The target was the plasmid stabilization system protein ParE from Duganella sp. CF402.

Target sequence: MVPSGNGAPAKLVIHWSPQAKQALSDTLLRIDQQDPRTSRLVLQRLERVLAVLAVRPELGTQVSRTGFRRFFIPKTGHYIDYRILGDEILISKWRRLTRRRKN

Starting minibinder sequence: GLEELIEIFDEILEKVVDALLNGDIDGAELVKFLRERMKDIIEIIRKNDDDDDDDDDDDDDISYRELLANFKNIKKNIGGDPFDED

Backbone model:
């Protein structure tokens, strides 16, 4: 990545909270032990979503009354929660989709 | 049930993410695509067991409403349709 000289105001900067970074790392390490190709795909899918959100951060659904937004990462079984802070996005959660079922 | 919805949601969301990254897709076409797929999702919800009336105070669960809300929010913000009442 080479910074251009024309100061375009394009993308928000992505930051991860320590908790979200740890959760992502745990997920990737667990998957990598079983299948490194799958771990790489999870990262690729996450990066695609982050590229979208860096330009269009409003696409995530607001969750609760906390000012956080949520976006699902397709085909990974996970979602992220994040906030928009000026020209930055802070990712606060990386979580697995859970299914509630009465059996 | 929810597993079927998640699979359908994943396929649709992947197409939406692709369309947004490419930038070549007409926003109006993407909104139309989302509107039609949301109708499909609503129909699937009605066909599945919806007898569960004592839901959660546990925030680990993903509800059908959250899946639909995600699509509604995307449609709203790419299509420029400021008003959609249902």
């Amino acid at each position: 990545m080479v910074p251009s000289g024309n100061g375009a105001p394009a993308k928000l900067v992505i930051h991860w909270s320590p908790q979200a970074k740890q959760a992502l790392s745990d997920t990737l390490l667990r998957i990598d032990q079983q299948d490194p190709r799958t771990s790489r795909l999870v990262l690729q899918r996450l990066e695609r979503v982050l590229a979208v959100l860096a330009v269009r951060p409003e696409l995530g659904t607001q969750v609760s009354r906390t000012g956080f937004r949520r976006f699902f990462i397709p085909k990974t079984g996970h979602y992220i929660d994040y906030r928009i802070l000026g020209d930055e996005i802070l990712i606060s959660k990386w979580r697995r989709l859970t299914r509630r079922r009465k059996n | 049930g929810l597993e079927e919805l998640i699979e359908i949601f994943d396929e649709i969301l992947e197409k939406v993410v692709d369309a947004l990254l490419n930038g070549d897709i007409d926003g109006a076409e993407l909104v139309k695509f989302l509107r039609e797929r949301m109708k499909d999702i609503i129909e699937i919800i009605r066909k599945n067991d919806d007898d569960d009336d004592d839901d959660d105070d546990d925030d680990d669960d993903i509800s059908y409403r959250e899946l639909l809300a995600n699509f509604k929010n995307i449609k709203k913000n790419i299509g420029g349709d400021p008003f959609d009442e249902d």

All structures and binding effects described here were model predictions, and experiments might show something different.

The first variant, L13V+L21A, scored below its parent, the starting design. Both swaps shortened leucines on the binder's first helix. L13 had rested against target F71, F72 and P74, and valine no longer reached F72. L21 had lain against target R48, A51 and V52, whereas alanine only grazed V52. Reduced nonpolar contact was a plausible cause, although neither swap was tested alone.

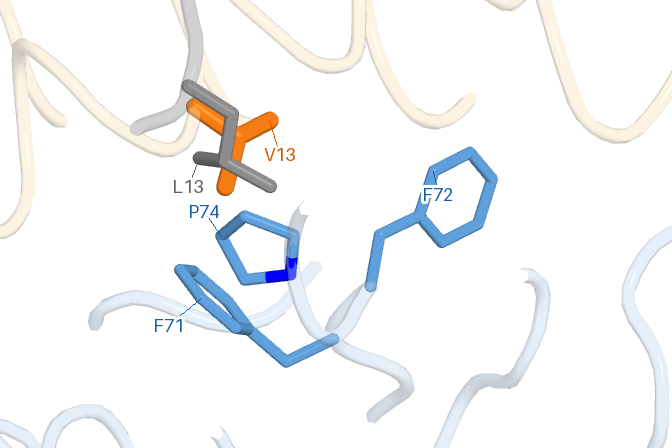
L13V beside target F71, F72 and P74, with the old side chain in gray, the new one in orange and target residues in blue. These views use one predicted model apiece and draw its polar contacts as dashes; the text counts only contacts that most of the models share.

With D55G, the modelled interface was essentially unchanged. This position lay in the binder's long, aspartate-rich loop, and neither aspartate nor glycine made a lasting contact with the target. The starting design remained the parent.

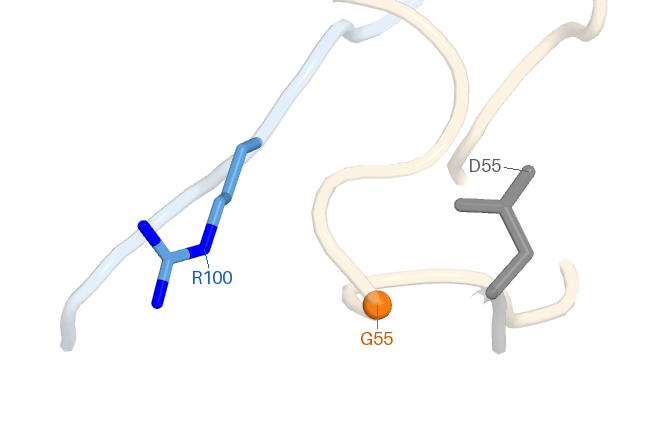
D55G with target R100.

D61G, farther along the loop, scored about level with the parent. The aspartate had only brushed target T98, while glycine formed a backbone-to-backbone hydrogen bond with it, and binder E66 came to rest on target F72. These additions brought no clear predicted benefit, and the swap was not kept.

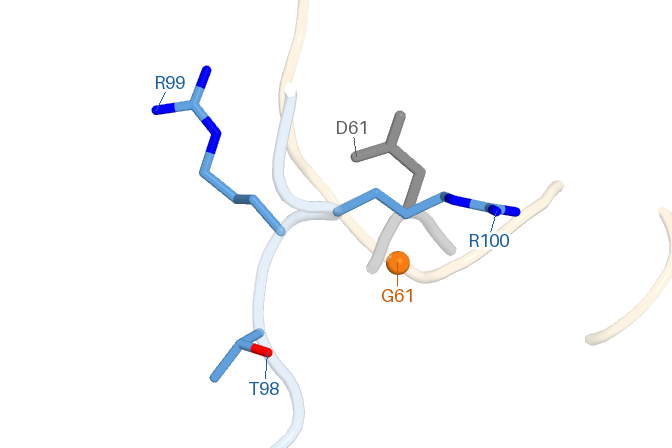
D61G near target T98, R99 and R100, with the old binder laid onto the new pose.

Under L13E+L21Y, the modelled interface deteriorated. The variant could not be placed reliably on the target, so its contacts were unknown. Glutamate introduced a charge where L13 had met the nonpolar rings of target F71, F72 and P74, and tyrosine added bulk where L21 had met target R48, A51 and V52. The cost of burying a carboxylate was one possible explanation.

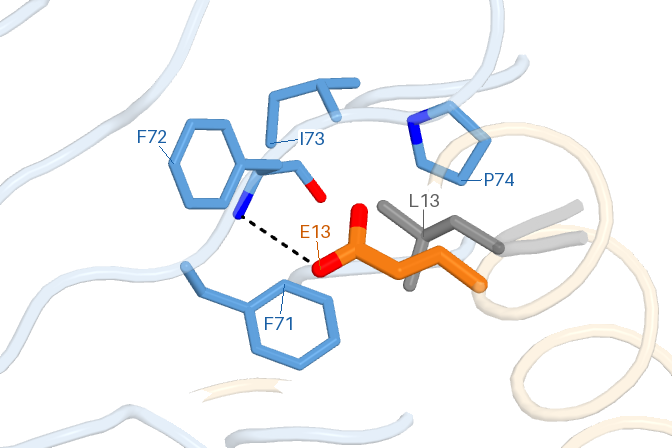
L13E beside target F71, F72, I73 and P74.

D52A+D60E left the design scoring much as before. In the binder's loop, alanine gave up the salt bridge from D52 to target K102, while position 60 made no regular contact with either acidic side chain. The pose shifted, but the salt bridge appeared dispensable.

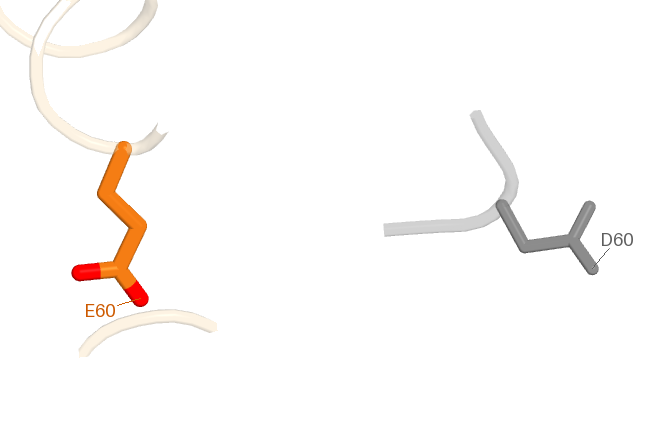
D60E, with the old binder laid onto the new pose and no target residue close enough to draw.

The single swap D52E also made no appreciable difference. Glutamate preserved the negative charge yet lost the salt bridge to target K102. This supported the inference that the ion pair contributed little, as is common for charges on flexible, solvent-exposed segments.

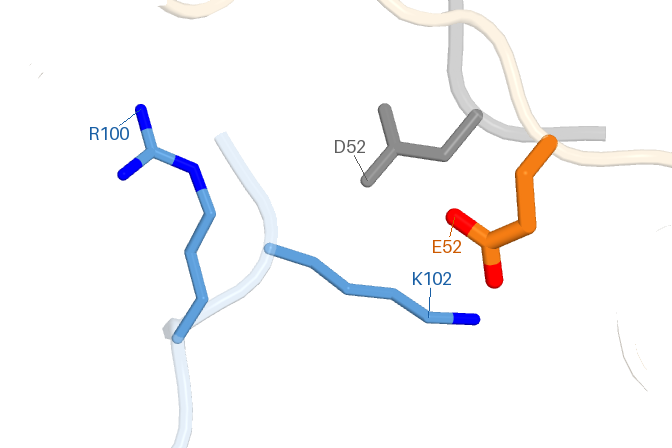
D52E with target R100 and K102.

F9L+D60G+A69D scored below the parent. On the first helix, F9 had leaned on target F72, and leucine failed to maintain that contact. Loop position 60 stayed clear of the target, and position 69, on the third helix, kept its backbone hydrogen bond to target T61. The pose also shifted. Loss of the aromatic pairing may have mattered, but greater loop flexibility or the new charge could also have contributed.

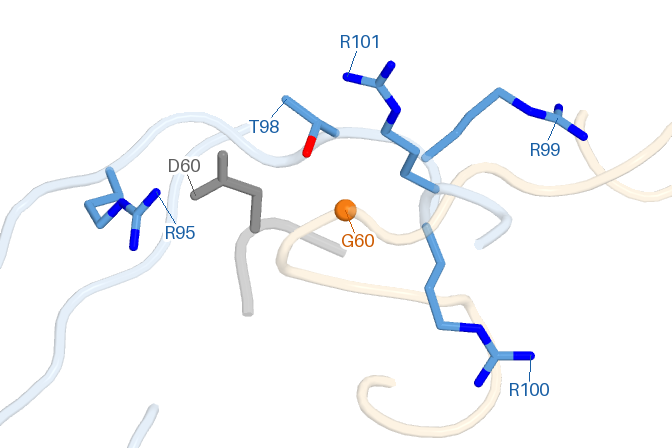
D60G near target R95, T98, R99, R100 and R101.

For D55E+D59E, the modelled interface held steady. Both swaps lengthened acidic side chains in the binder's loop, and neither position engaged the target consistently before or after. With the charge conserved and no partner gained, there was little to distinguish variant from parent.

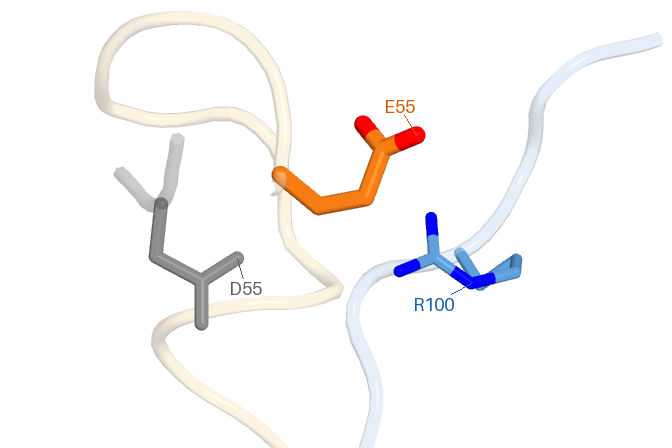
D55E with target R100.

E14V+D55E+D60W came out roughly even with the parent. On the first helix, valine retained the packing of E14 against target P74 and K75 but lost its salt bridges to target R45 and K75. Position 55 remained free. The previously unengaged position 60, now tryptophan, settled against target L97, T98 and R99; the pose shifted, and binder D59 gained a backbone hydrogen bond with target R100. Gains and losses may have cancelled, or each may have been small.

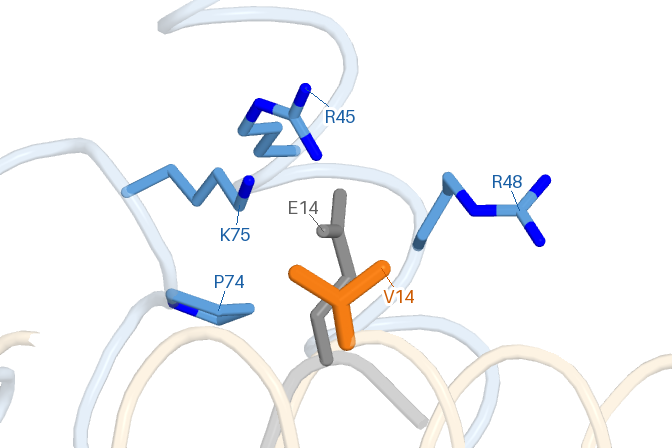
E14V among target R45, R48, P74 and K75.

When N73I was introduced, the modelled interface deteriorated. N73, on the binder's third helix, had hydrogen-bonded to the backbone of target E58, L59 and G60. An isoleucine side chain could form no such bonds, and the variant had no dependable pose. This single swap suggested that the asparagine helped fix the helix in place by satisfying exposed backbone groups.

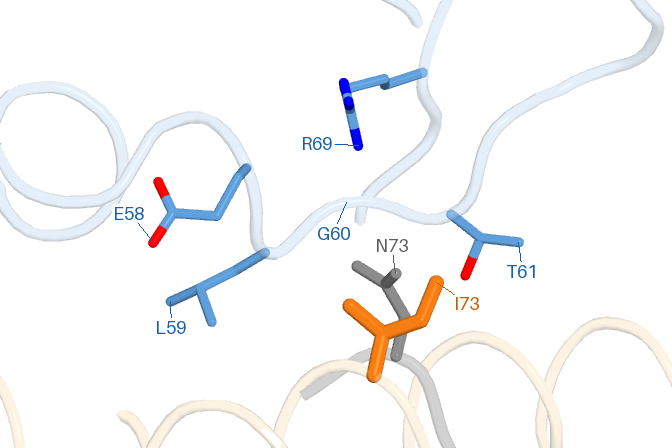
N73I beside target E58, L59, G60, T61 and R69.

With L2W, the modelled interface improved, and the variant became the new parent. Both leucine and tryptophan, near the start of the first helix, lay against target R99. The partner was therefore the same, but the broad indole ring probably suited it better, since it could cover more of the arginine and offer a cation–π interaction.

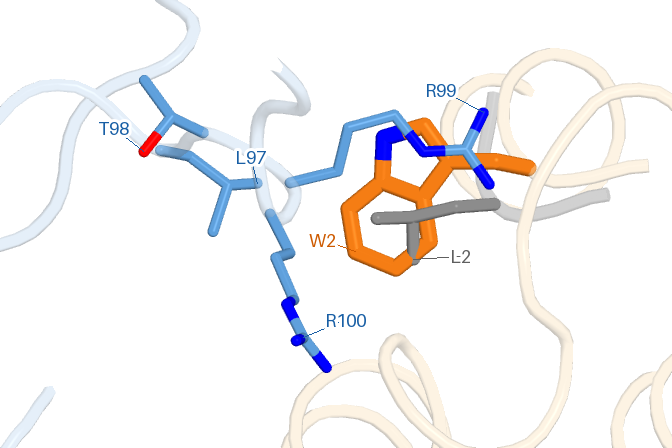
L2W near target L97, T98, R99 and R100.

E14R+L21Y+D60Y scored on a par with the new parent and was not retained. Arginine at position 14 traded salt bridges for a like charge near target R45, while packing against target R45, P74 and K75. Y21 kept target R48 and A51 but lost V52, and position 60 touched target R99 before and after. Binder V17 gained contacts with target V49, F71 and P74, perhaps compensating. Tyrosine could thus be accommodated at position 21, which cast more suspicion on L13E in the earlier pair.

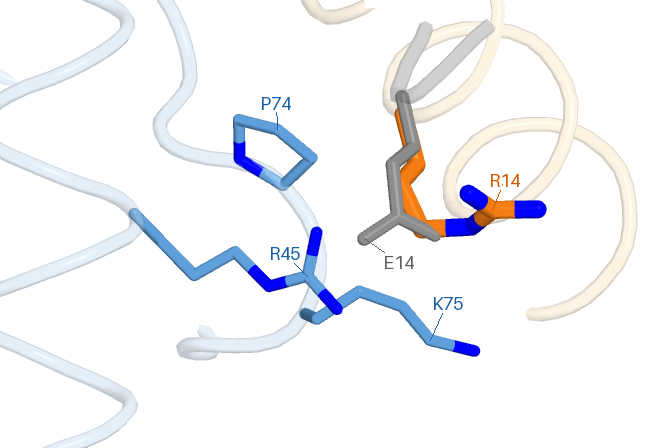
E14R beside target R45, P74 and K75.

F9Y scored below the parent. Tyrosine still rested on target F72, and contacts even appeared elsewhere: binder V17 with target V52, a salt bridge from binder D59 to target K93, and a hydrogen bond from binder N70 to target T61. The contacts did not explain the decline, though the added hydroxyl may have been poorly suited to a nonpolar site.

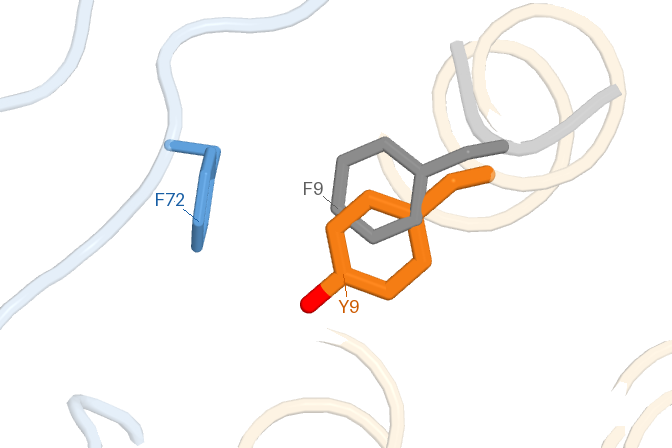
F9Y against target F72.

On making D18Y+D55A, the modelled interface deteriorated sharply. D18, on the first helix, had formed a salt bridge with target R48; tyrosine replaced it with a hydrogen bond and packing, and the binder adopted a different pose. Position 55 merely exchanged a glancing contact with target K102 for one with target R95. Because earlier swaps at 55 had been tolerated, the lost charge or added bulk at 18 was the likelier cause.

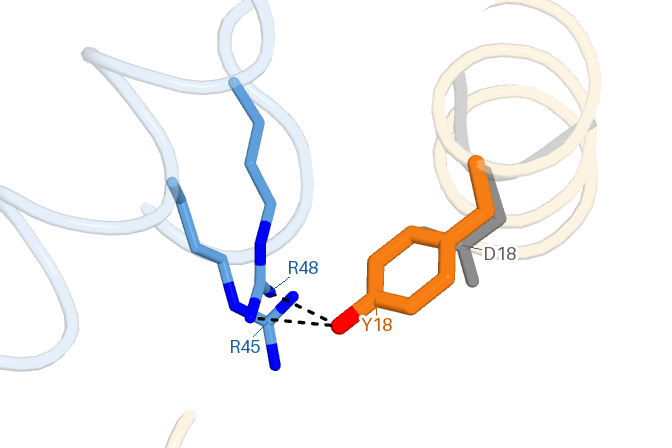
D18Y near target R45 and R48.

L13T+D53E+N70F scored above the parent and replaced it. On the third helix, N70 had touched target F72, whereas phenylalanine packed against both F71 and F72. Threonine at position 13 withdrew from those rings and kept only target P74, while binder V17 gained contact with target F71. Loop position 53 had no steady partner in either form. F70 may have taken over the aromatic surface vacated by L13, but no variant separated the swaps.

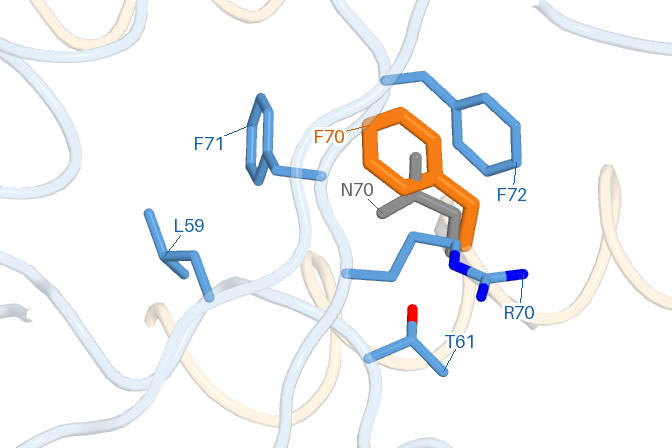
N70F among target L59, T61, R70, F71 and F72.

I62V+N77V improved the modelled interface and was carried forward. In the loop, V62 preserved the packing against target F72, Y79 and L97 and extended its backbone hydrogen bonding from target T98 to R100. On the third helix, V77 gave up a hydrogen bond to the backbone of target E58 but packed against both E58 and L59. Binder D60 also gained a backbone hydrogen bond to target Y79 and a salt bridge to target K93, and binder S63 hydrogen-bonded to target R100. A better-seated loop, added nonpolar contact, or both could have been responsible.

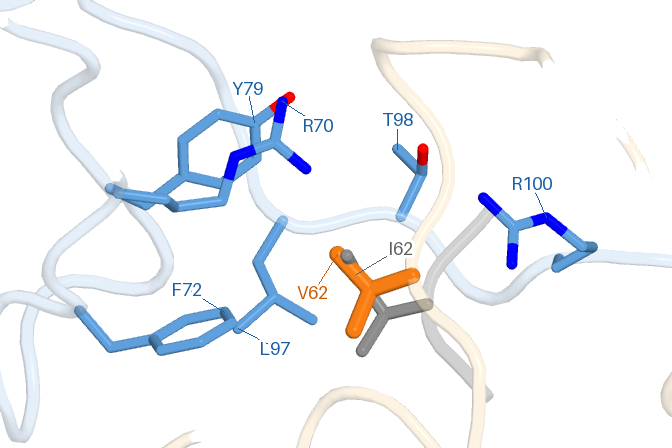
I62V near target R70, F72, Y79, L97, T98 and R100.

G27D neither raised nor lowered the design's standing appreciably. The glycine, on the binder's second helix, had made no regular target contact, and aspartate only skimmed target R56. The opposite charges formed no salt bridge, and the parent was kept.

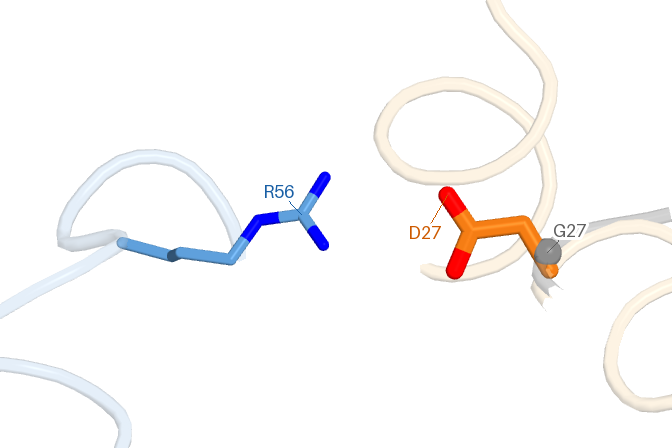
G27D near target R56.

After D51E, the modelled interface was about as good as before. The longer loop side chain exchanged a faint contact with target K102 for a salt bridge to target R99, while binder S63 lost its hydrogen bond to target R100. Another change in the loop's ion pairs had produced no net predicted gain.

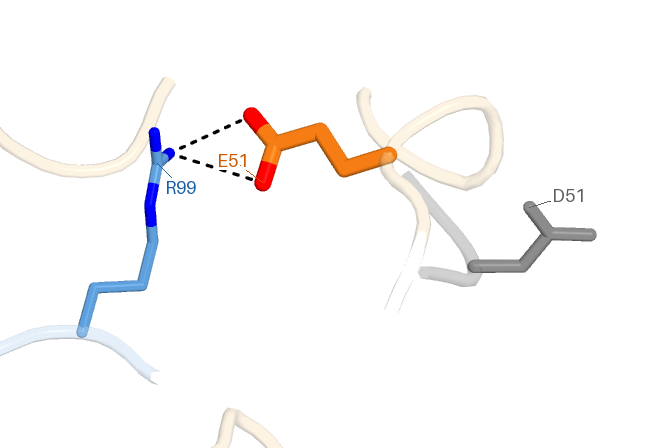
D51E beside target R99, with the old binder laid onto the new pose.

V17I+D56N scored close to the parent and was set aside. On the first helix, isoleucine kept target R48 but touched target P74 in place of F71. Asparagine lost the packing and salt bridge that D56 had made with target R100. Binder D61 gained contact with target R99, and binder S63 lost its hydrogen bond to target R100. The interface seemed to absorb these rearrangements.

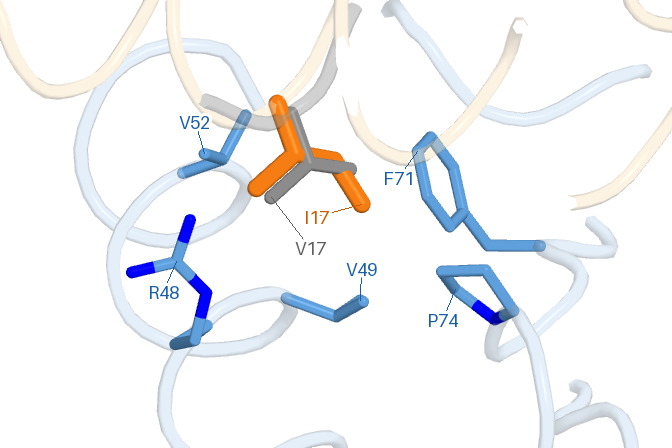
V17I among target R48, V49, V52, F71 and P74.

The best design overall carried L2W+L13T+D53E+I62V+N70F+N77V. It scored far above the starting design, and its interface was predicted with confidence.

Final sequence: GWEELIEIFDEITEKVVDALLNGDIDGAELVKFLRERMKDIIEIIRKNDDDDEDDDDDDDDVSYRELLAFFKNIKKVIGGDPFDED

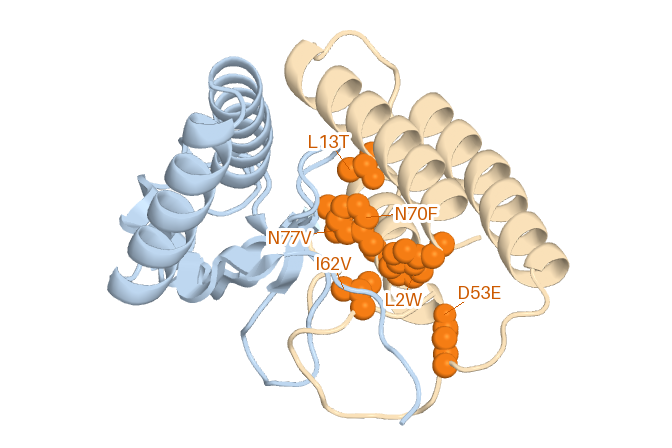
The final complex, with the target in pale blue, the binder in pale orange and side chains that differ from the start as orange spheres.

Taken together, the predictions favored nonpolar coverage of target F71 and F72, supplied by binder F9, V17, V62, L67, F70 and I74. They also favored tryptophan at binder position 2, against target L97 and R99, and were compatible with a sizeable side chain at 21, near target R48 and A51. Valines at 62 and 77 were beneficial as a pair, and threonine at 13 was accepted alongside F70. The polar contacts most worth preserving appeared to be those from binder N73 to the backbone of target E58, L59 and G60, and probably from binder D18 to target R48.

The predictions argued against tyrosine at binder position 9 and isoleucine at 73. Less certainly, because these swaps came in combinations, they disfavored leucine at 9, glutamate at 13, tyrosine at 18, and shortening 13 and 21 together. Although the target presented many basic residues, adjusting individual charges in the acidic loop brought little. The modelled interface was best served by close aromatic and aliphatic packing, held in register by well-placed polar side chains.